The target is tRNA dimethylallyltransferase (MiaA) from Elusimicrobium minutum.

Target sequence: MTIIIAGPTAGGKTDLALNLAKLIGGEVVSVDSRQVYKYLTVGTAKPEGEYKNGVYNVDGVNYHLVDFLDLDKTYNTGSFTADASNTAYNINKKGKTAIFAGGTGMYMQSYFGGMDVLPKADQALRAQLADIADKEGKQSLHKMLSEADPESAALIPSGNLHRVMRALEIFKLTGKKASELRTNGFADISQNNFMVYIEWDKEELNKRIEIRTQGMFGGMLKETQDMLAKGYTRNSPGLRSLGYAEVIDFIEGKKTKPEALERIVILTRQYAKRQRTWFARYKNMYKADGSALNAEQILAEYAAWKK

Starting nanobody, numbered sequentially along the chain: QVQLVETGGGLVQPGGSLRLSCTASGFTFSKYWMNWVRQAPGKGLEWLSGINSGGSSTSYADSVKGRFTISRDNAKNTLYLQMNSLQPDDTAVYFCAKVRGYSGYDLFDYWGQGTQVTVSS

Computed backbone of the complex, before any changes:
């Protein structure tokens, strides 16, 4: 049993996830590339919690994949997929629902969609294929594609040399049809999973981001100063989290406080827009009004969806 | 339903003091960070102060640090702002604001109707 909650940064995902978890006896799995890091609480909007029996607990709910990674460690889609798989297995083994809550769309796609890795461009192979096209015509390459990968050939015009060459390159490098890999490259994860998207009016969200950033700056500053004093730097992976480079610029005298605040607001707004664009690719989400979230209504929608 | 009701505003002379109160209902007050914000005539919203759920950690905007004190009484579901050494540029509508979620730095999802503070000689 799995529920997915998506939405913009700080848009109410945590509160909804906790309320749902309490109603159905579930546990929360954070889907956030920044909340994995220790020490960075303010700038990542990490929920207030405490450890109980080695698990981060927020208001009586176990909250996973948060507050565990040192600032000098990298974390990526592969790391998330491995951790999420183990975490969800353990939650479901207890007979509980795993509630995935976050805004990192690439992590959600990697875990729920099973993304394939495409091979890098091979310059020597591309040169060979280009020579064939020059000497024998683009139709000759398309014929080669028709024999190797007929589904790609049906979709790719013979005049589109770049796409024909890429499909042939994938086949020659991997032994697999590009049509099979591209089919697995991006899946609409909302087709097979109950997924909630928290919607906000754009202008209202922008206003709330501005006020939030004013309130958090002092805490981010203290937090950043403490981490720098411990020997971490702007190049530490955790301190590349949104907003921390701008706070470091302020500390170093490269920006005034108003300049750093303005920059953080701009970057946060841009991140919220990228999240909105990413999640728009999923066509079967239940869209919830961010200004009026109702966990009991969403639970009723989940029950209906399962039928 | 979430309700936040601010009281304690009024007219005060420069150098004077006021204490604002915000009474909360419709949610578990003690679980959430609370904030004060204000809006001067013709200006945008300005964050002033925040306090964590238990009251052990407070923060202030530079414009009010040392003059204003935020506090809360979780038994009474009430947030306070003690404002001292008031100046004319403190004239504004003052709002208390509930933070969404269990982070002190989520988006604010509710604020009250506000209470007018006017500082005039």
């Amino acid at each position: 049993m799995t529920i997915i909650i998506a939405g913009p940064t700080a848009g109410g995902k945590t509160d909804l996830a906790l309320n749902l978890a309490k109603l159905i006896g579930g546990e929360v799995v954070s889907v956030d590339s920044r909340q994995v890091y220790k020490y960075l609480t303010v700038g990542t909007a990490k929920p207030e919690g405490e450890y109980k029996n080695g698990v981060y607990n927020v208001d009586g709910v176990n909250y996973h994949l948060v507050d565990f990674l040192d600032l000098d460690k990298t974390y990526n889609t592969g790391s998330f997929t491995a951790d999420a798989s183990n975490t969800a297995y353990n939650i479901n083994k207890k007979g509980k629902t795993a509630i995935f809550a976050g805004g990192t769309g690439m992590y959600m796609q990697s875990y729920f969609g099973g993304m394939d890795v495409l091979p890098k461009a091979d310059q020597a192979l591309r040169a060979q294929l280009a020579d064939i096209a020059d000497k024998e015509g683009k139709q000759s390459l398309h014929k080669m594609l028709s024999e190797a990968d007929p589904e790609s050939a049906a979709l790719i015009p013979s005049g589109n040399l770049h796409r024909v060459m890429r499909a042939l390159e994938i086949f020659k490098l991997t032994g697999k049809k590009a049509s099979e890999l591209r089919t697995n490259g991006f899946a609409d994860i909302s087709q097979n999973n109950f997924m909630v998207y928290i919607e906000w009016d754009k202008e209202e969200l922008n206003k709330r981001i501005e006020i939030r950033t004013q309130g958090m700056f002092g805490g981010m500053l203290k937090e950043t100063q403490d981490m720098l004093a411990k020997g971490y730097t702007r190049n530490s992976p955790g301190l590349r989290s949104l907003g921390y480079a701008e706070v470091i610029d302020f500390i170093e005298g490269k920006k005034t406080k108003p300049e750093a605040l303005e920059r953080i607001v701009i970057l946060t707004r841009q991140y919220a827009k990228r999240q909105r664009t990413w999640f728009a690719r999923y066509k079967n989400m239940y869209k919830a009004d961010g200004s009026a979230l109702n966990a009991e209504q969403i639970l009723a929608e989940y029950a209906a969806w399962k039928k | 339903q979430v309700q936040l009701v601010e009281t304690g505003g009024g007219l005060v002379q420069p150098g004077g003091s006021l204490r604002l109160s915000c009474t909360a209902s419709g949610f578990t007050f003690s679980k959430y960070w609370m904030n004060w914000v204000r809006q001067a005539p013709g200006k945008g919203l300005e964050w002033l102060s925040g306090i964590n759920s238990g009251g052990s950690s407070t923060s202030y905007a530079d414009s009010v640090k040392g003059r204003f004190t935020i506090s809360r009484d979780n038994a009474k579901n009430t947030l306070y702002l003690q404002m001292n050494s008031l100046q004319p540029d403190d004239t504004a509508v003052y709002f208390c604001a509930k933070v969404r979620g269990y982070s002190g730095y989520d988006l604010f999802d509710y604020w009250g109707q506000g209470t007018q503070v006017t500082v005039s000689s």

All structures and outcomes here are computed predictions, and binding has not been measured.

## Mutant 1: two CDR1 residues

What does Lys31→Arg/Tyr32→Met do to the starting nanobody, our first reference?

Prediction: The mutant ranks lower. The binder loses both the Lys31 salt bridge to target Asp59 and the Tyr32 hydrogen bond to target Asp15, and neither replacement finds a lasting partner. Binder Trp33 also gives up its hydrogen bond to target Glu48. Keeping a positive charge at position 31 is not enough here to preserve these polar contacts.

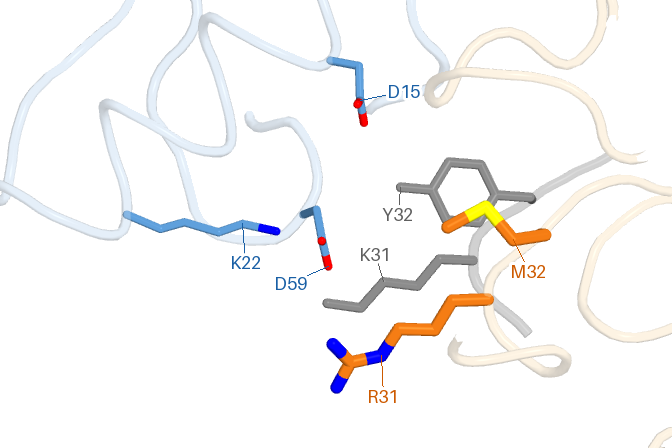
Lys31→Arg/Tyr32→Met, with old side chains in gray, new ones in orange, and target Asp15, Lys22 and Asp59 in blue. Here and below, any dashes link polar atoms that lie close in one sampled model; a bond that most other predictions lack is treated as absent in the text.

## Mutant 2: larger CDR3 side chains

How does Lys31→Ser/Tyr105→Trp/Leu107→Tyr compare with the reference?

Prediction: It probably ranks lower and is set aside. Binder Leu107 lies against target Ala10, Leu205, Arg208, Ile209 and Arg212, sharing a backbone hydrogen bond with Ala10. Tyrosine keeps only Arg208 of these, instead meeting target Gly12 and Trp200 and bonding to the Gly290 backbone. Binder Arg100 loses its own contacts with Gly12 and Gly290, though it gains a salt bridge to target Asp15, so the larger ring may be displacing it. The other two substitutions also shed contacts, with target Asp59 and Val42.

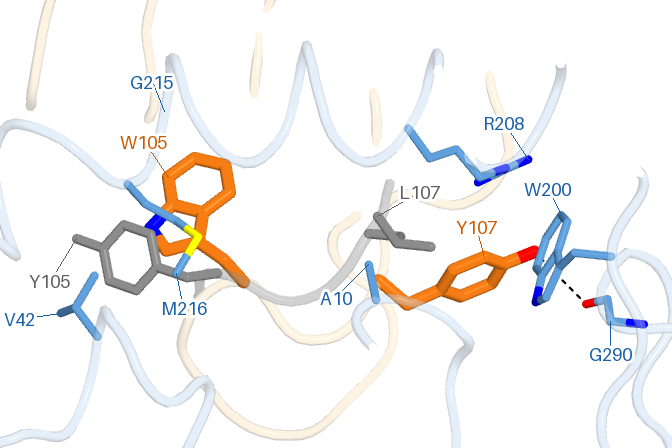
Leu107→Tyr and Tyr105→Trp among target residues including Ala10, Val42, Trp200 and Gly290.

## Mutant 3: positions 31, 105 and 108

What happens with Lys31→Ser/Tyr105→Trp/Phe108→Met?

Prediction: The ranking is about the same, so the reference stays. Like the tyrosine it replaces, binder Trp105 rests on target Val42, Gly215 and Met216 and makes a backbone hydrogen bond to Arg212. Binder Met108 likewise keeps phenylalanine's contacts with target Arg208 and Ile211, suggesting that both positions accept another large hydrophobic side chain. Binder Ser31 gives up the salt bridge to target Asp59 but also removes a positive charge near target Lys22.

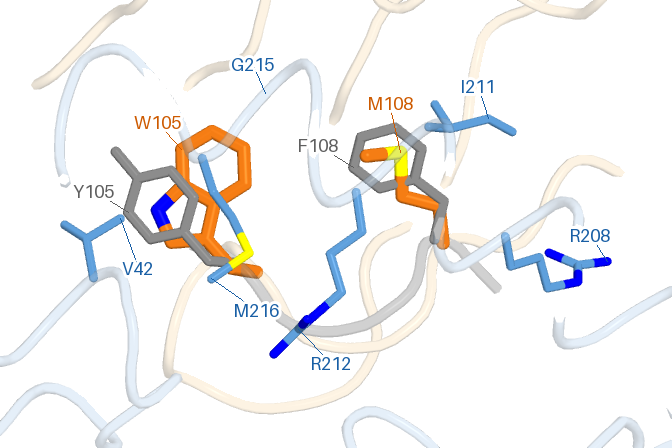
Tyr105→Trp and Phe108→Met with target Val42, Arg208, Ile211, Arg212, Gly215 and Met216.

## Mutant 4: one substitution per loop

Where does Lys31→Ser/Gly50→Ala/Tyr105→Trp place?

Prediction: It ranks higher and becomes the reference. Binder Trp105 again covers target Val42, Gly215 and Met216, a nonpolar patch that plausibly suits its broad ring. Neither Ser31 nor Ala50 of the binder engages the target consistently. Binder Leu45, Leu107 and Phe108 gain packing against target Lys207, Gly12 and Arg212 respectively, while binder Arg100 and Asp106 lose some. Comparison with mutant 3 points to adding Ala50, keeping Phe108, or both.

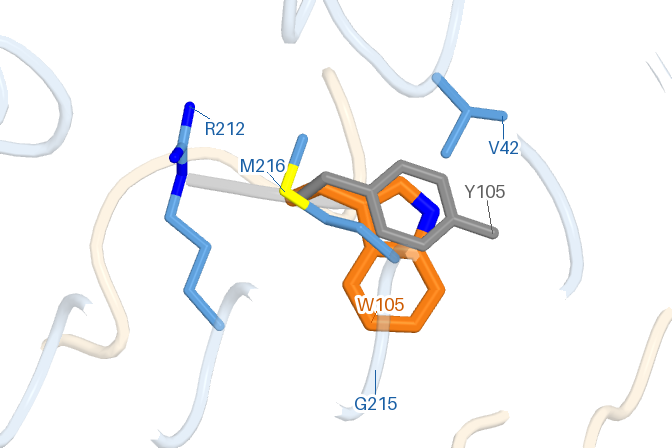
Tyr105→Trp beside target Val42, Arg212, Gly215 and Met216.

## Mutant 5: positions 50 and 107

How does the new reference respond to Ala50→Gly/Leu107→Phe?

Prediction: This pair probably ranks lower and is not kept. In the reference, binder Leu107 fits against target Ala10, Gly11, Gly12 and Trp200, whereas phenylalanine retains only Trp200. Together with mutant 2, this suggests that an aromatic ring fits beside this target loop less well than leucine does. The return to glycine at binder position 50 could also contribute.

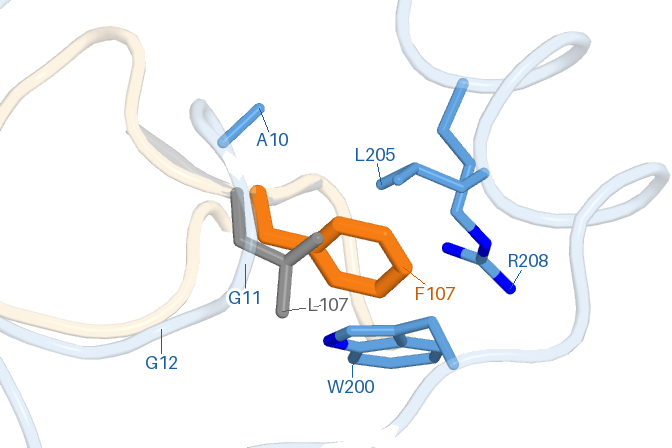
Leu107→Phe with target Ala10, Gly11, Gly12, Trp200, Leu205 and Arg208.

## Mutant 6: two CDR2 residues

What is the effect of Ala50→Gly/Ser53→Lys?

Prediction: The mutant ranks higher, giving a reference that differs from the start by Ser31, Lys53 and Trp105. Neither substituted position touches the target steadily before or after, so the contacts do not explain the gain. Longer-range attraction between the lysine and the target's acidic Glu48 and Asp59 is one possibility.

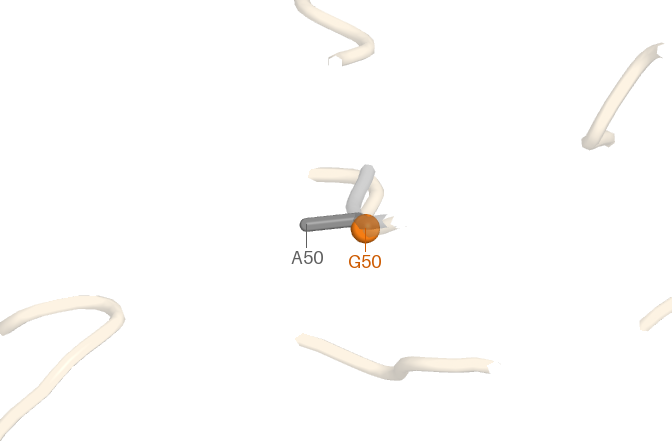
Ala50→Gly, with no target residue near enough to be drawn.

## Mutant 7: proline in CDR3

What follows from Lys53→Ser/Ser103→Pro?

Prediction: It ranks far lower and is dropped. Binder Ser103 only grazes the target loop from Ala45 to Glu48, yet the mutant cannot be placed on the target with confidence. Proline restricts the backbone and removes an amide hydrogen, which might distort CDR3, but its effect cannot be separated from the loss of binder Lys53.

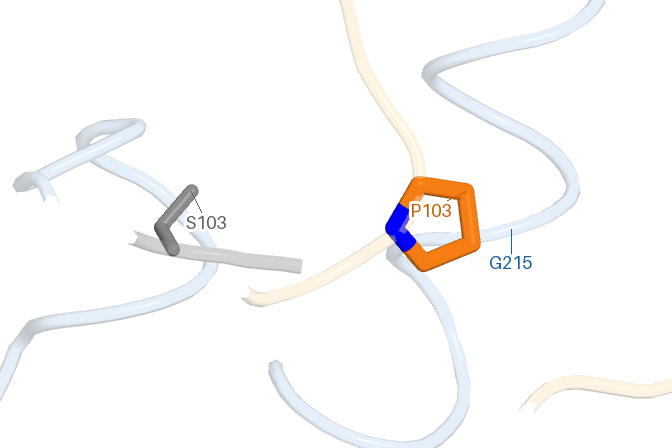
Ser103→Pro and target Gly215, with the old binder laid onto the new pose.

## Mutant 8: three CDR2 residues

How does Lys53→Ser/Ser57→Glu/Ser59→Tyr fare?

Prediction: The trio ranks far lower, leaving the reference in place. None of these binder positions has a persistent target contact in either design. Elsewhere, binder Leu107 and Phe108 lose packing against target Gly12 and Arg212, while binder Arg100 and Asp106 pick up contacts. Removing lysine and adding glutamate makes CDR2 more negative, which may be unfavorable near target Glu48 and Asp59.

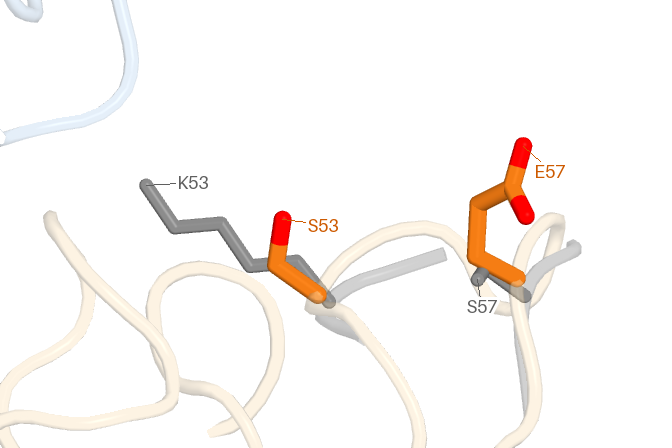
Lys53→Ser and Ser57→Glu, with no target residue within drawing distance.

## Mutant 9: alanine in CDR3

What about Lys53→Ser/Ser103→Ala?

Prediction: This mutant also ranks far lower and is discarded. Once more no reliable pose emerges, so proline's rigidity cannot be the whole explanation for mutant 7. Both mutants remove the binder's Ser103 hydroxyl and Lys53 charge. Because earlier references carry Ser53, suspicion falls on position 103, where serine may help shape the loop, although no mutant changes it alone.

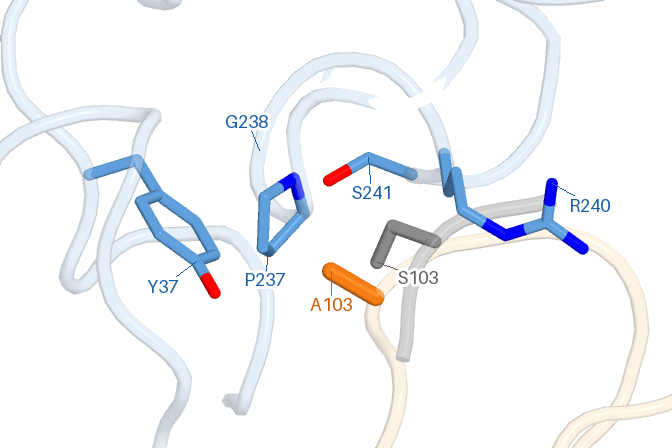
Ser103→Ala with target Tyr37, Pro237, Gly238, Arg240 and Ser241, the old binder overlaid on the new pose.

## Mutant 10: positions 53 and 101

Where does Lys53→Arg/Gly101→Gln stand against the reference?

Prediction: It ranks far lower and is not carried forward. Binder Arg53 gains a salt bridge to target Asp59. Binder Gly101 merely brushes target Asp15, whereas glutamine presses against target Glu48 and hydrogen-bonds to it. However, the pose shifts: CDR1 gains hydrogen bonds, but binder Asp62 loses its salt bridge to target Lys257, and binder Trp47 its packing against target Gln214. A side chain at position 101 may win local contacts at the expense of the overall fit.

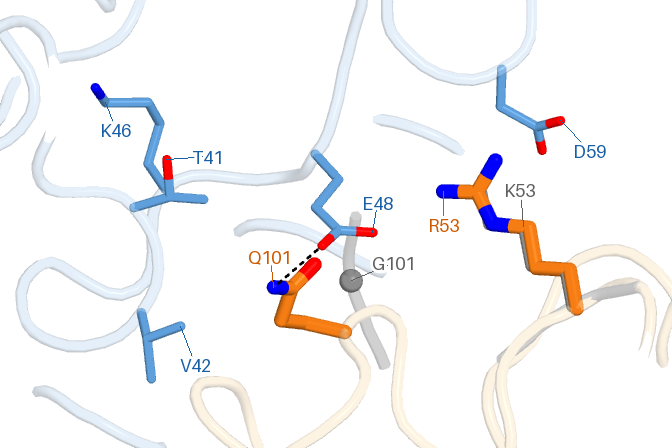
Gly101→Gln and Lys53→Arg with target Thr41, Val42, Lys46, Glu48 and Asp59, the old binder superimposed on the new pose.

## Mutant 11: CDR1 and CDR2 together

What does Ser31→Lys/Asn35→His/Lys53→Arg do?

Prediction: The combination ranks higher and becomes the reference. Binder Arg53 forms a salt bridge with target Glu48, where lysine has no stable partner, perhaps because arginine's longer reach and branched tip suit the carboxylate. Binder His35 makes no regular target contact, and the restored Lys31 sits near target Lys22 without recovering its original salt bridge. Arg53 offers the most visible explanation, but the three substitutions share the result. Its presence here also suggests that Gln101 is the problem in mutant 10.

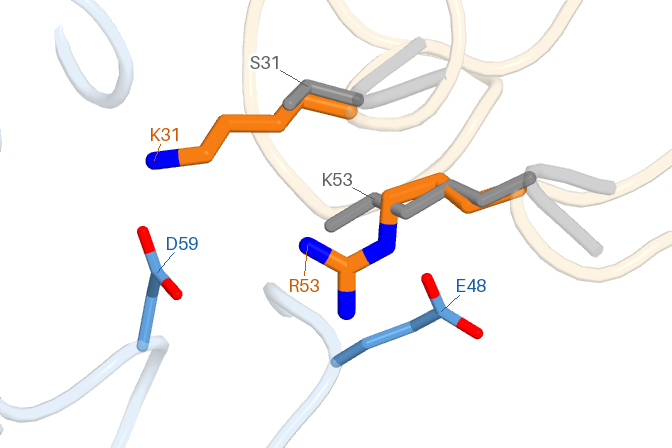
Ser31→Lys and Lys53→Arg with target Glu48 and Asp59.

## Mutant 12: positions 31, 50 and 53

How does Lys31→Ser/Gly50→Ala/Arg53→Ser compare?

Prediction: It ranks lower, and the reference holds. Binder Ser53 cannot make the salt bridge to target Glu48, and binder Ala50 adds no contact. Removing the like charge near target Lys22 does not appear to compensate, nor does new packing of binder Phe108 against target Arg208. This fits a useful role for positive charge at position 53.

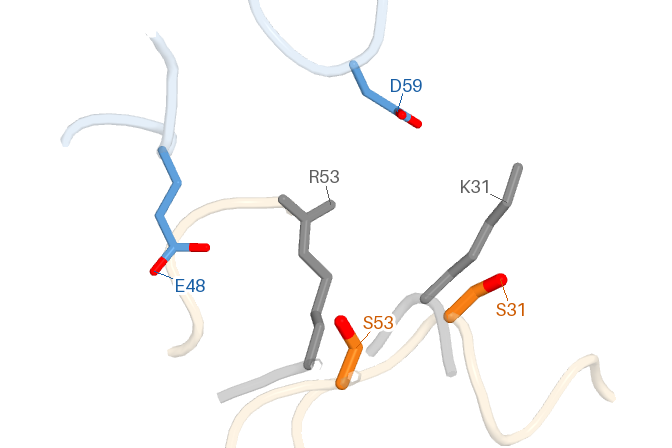
Lys31→Ser and Arg53→Ser with target Glu48 and Asp59.

## Mutant 13: tyrosine in CDR2

What does Ser59→Tyr do by itself?

Prediction: The ranking is essentially unchanged, and the substitution is not adopted. Neither side chain settles against the target. Binder Asn52 gains a hydrogen bond to target Glu48 and binder Arg53 a salt bridge to target Asp59, while binder Trp33 and Leu45 lose some packing. Tyrosine is tolerated here, which makes it a less likely cause of the fall in mutant 8.

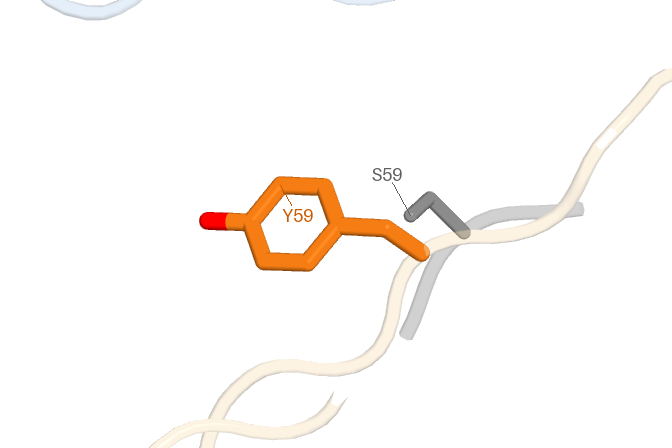
Ser59→Tyr, with no target residue close enough to show.

## Mutant 14: glutamate in CDR2

How does Ser56→Glu fare alone?

Prediction: It ranks about level with the reference, which is retained. Binder position 56 has no sustained target contact with either side chain. Binder Phe108 gains packing against target Arg208, and binder Trp33 loses it against target Glu48. Added negative charge in CDR2 is therefore not always costly, and its position seems to matter.

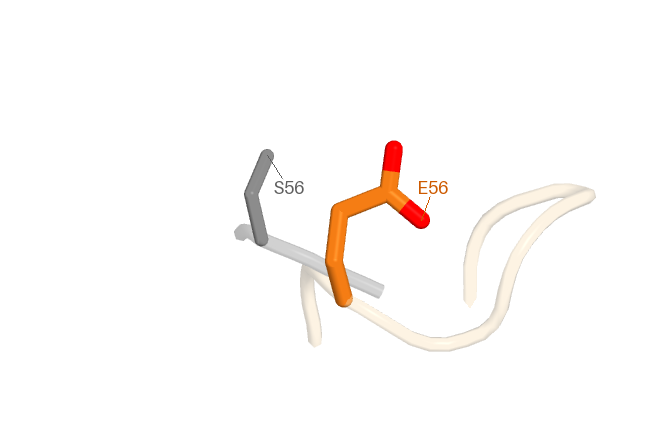
Ser56→Glu, with no target residue near enough to appear.

## What this target wants from a binder

The best design is mutant 11. It carries Asn35→His/Ser53→Arg/Tyr105→Trp relative to the start, ranks far higher than the start, and has a confidently predicted interface.

Final sequence: QVQLVETGGGLVQPGGSLRLSCTASGFTFSKYWMHWVRQAPGKGLEWLSGINRGGSSTSYADSVKGRFTISRDNAKNTLYLQMNSLQPDDTAVYFCAKVRGYSGWDLFDYWGQGTQVTVSS

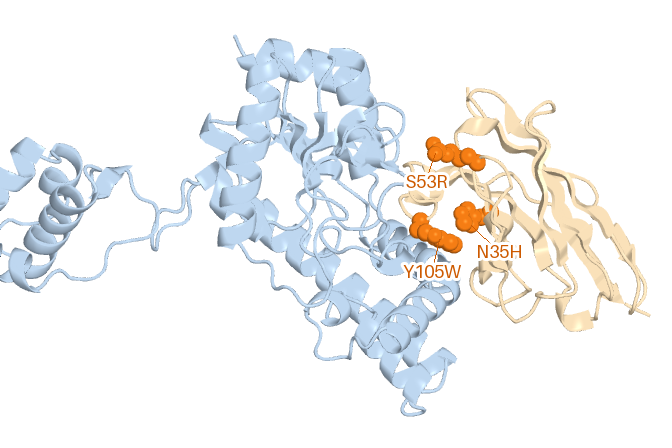
The whole final complex, with the target in pale blue, the binder in pale orange, and side chains that differ from the start as orange spheres.

The predictions favor a CDR3 with large hydrophobic side chains at a few positions. Binder Tyr102 lies on target Leu18, Val58 and Asp59 and hydrogen-bonds to Lys22, while binder Trp105 covers target Val42, Gly215 and Met216. Binder Leu107 meets target Gly12 and Trp200, and binder Phe108 meets target Ile211 and Arg212. Binder Arg100 adds a hydrogen bond to the target's Gly290 backbone.

Around this core, they favor nonpolar framework residues, Leu45, Trp47 and Trp111, against the target helix bearing Ile211. Polar pairings complete the site: binder Arg53 and Trp33 with target Glu48, and binder Asp62 with target Lys257.

They lean toward keeping binder Tyr32, Gly101 and Ser103, retaining a positive charge at position 53, and probably avoiding aromatic rings at position 107. Each of these preferences is inferred from mutants with several substitutions.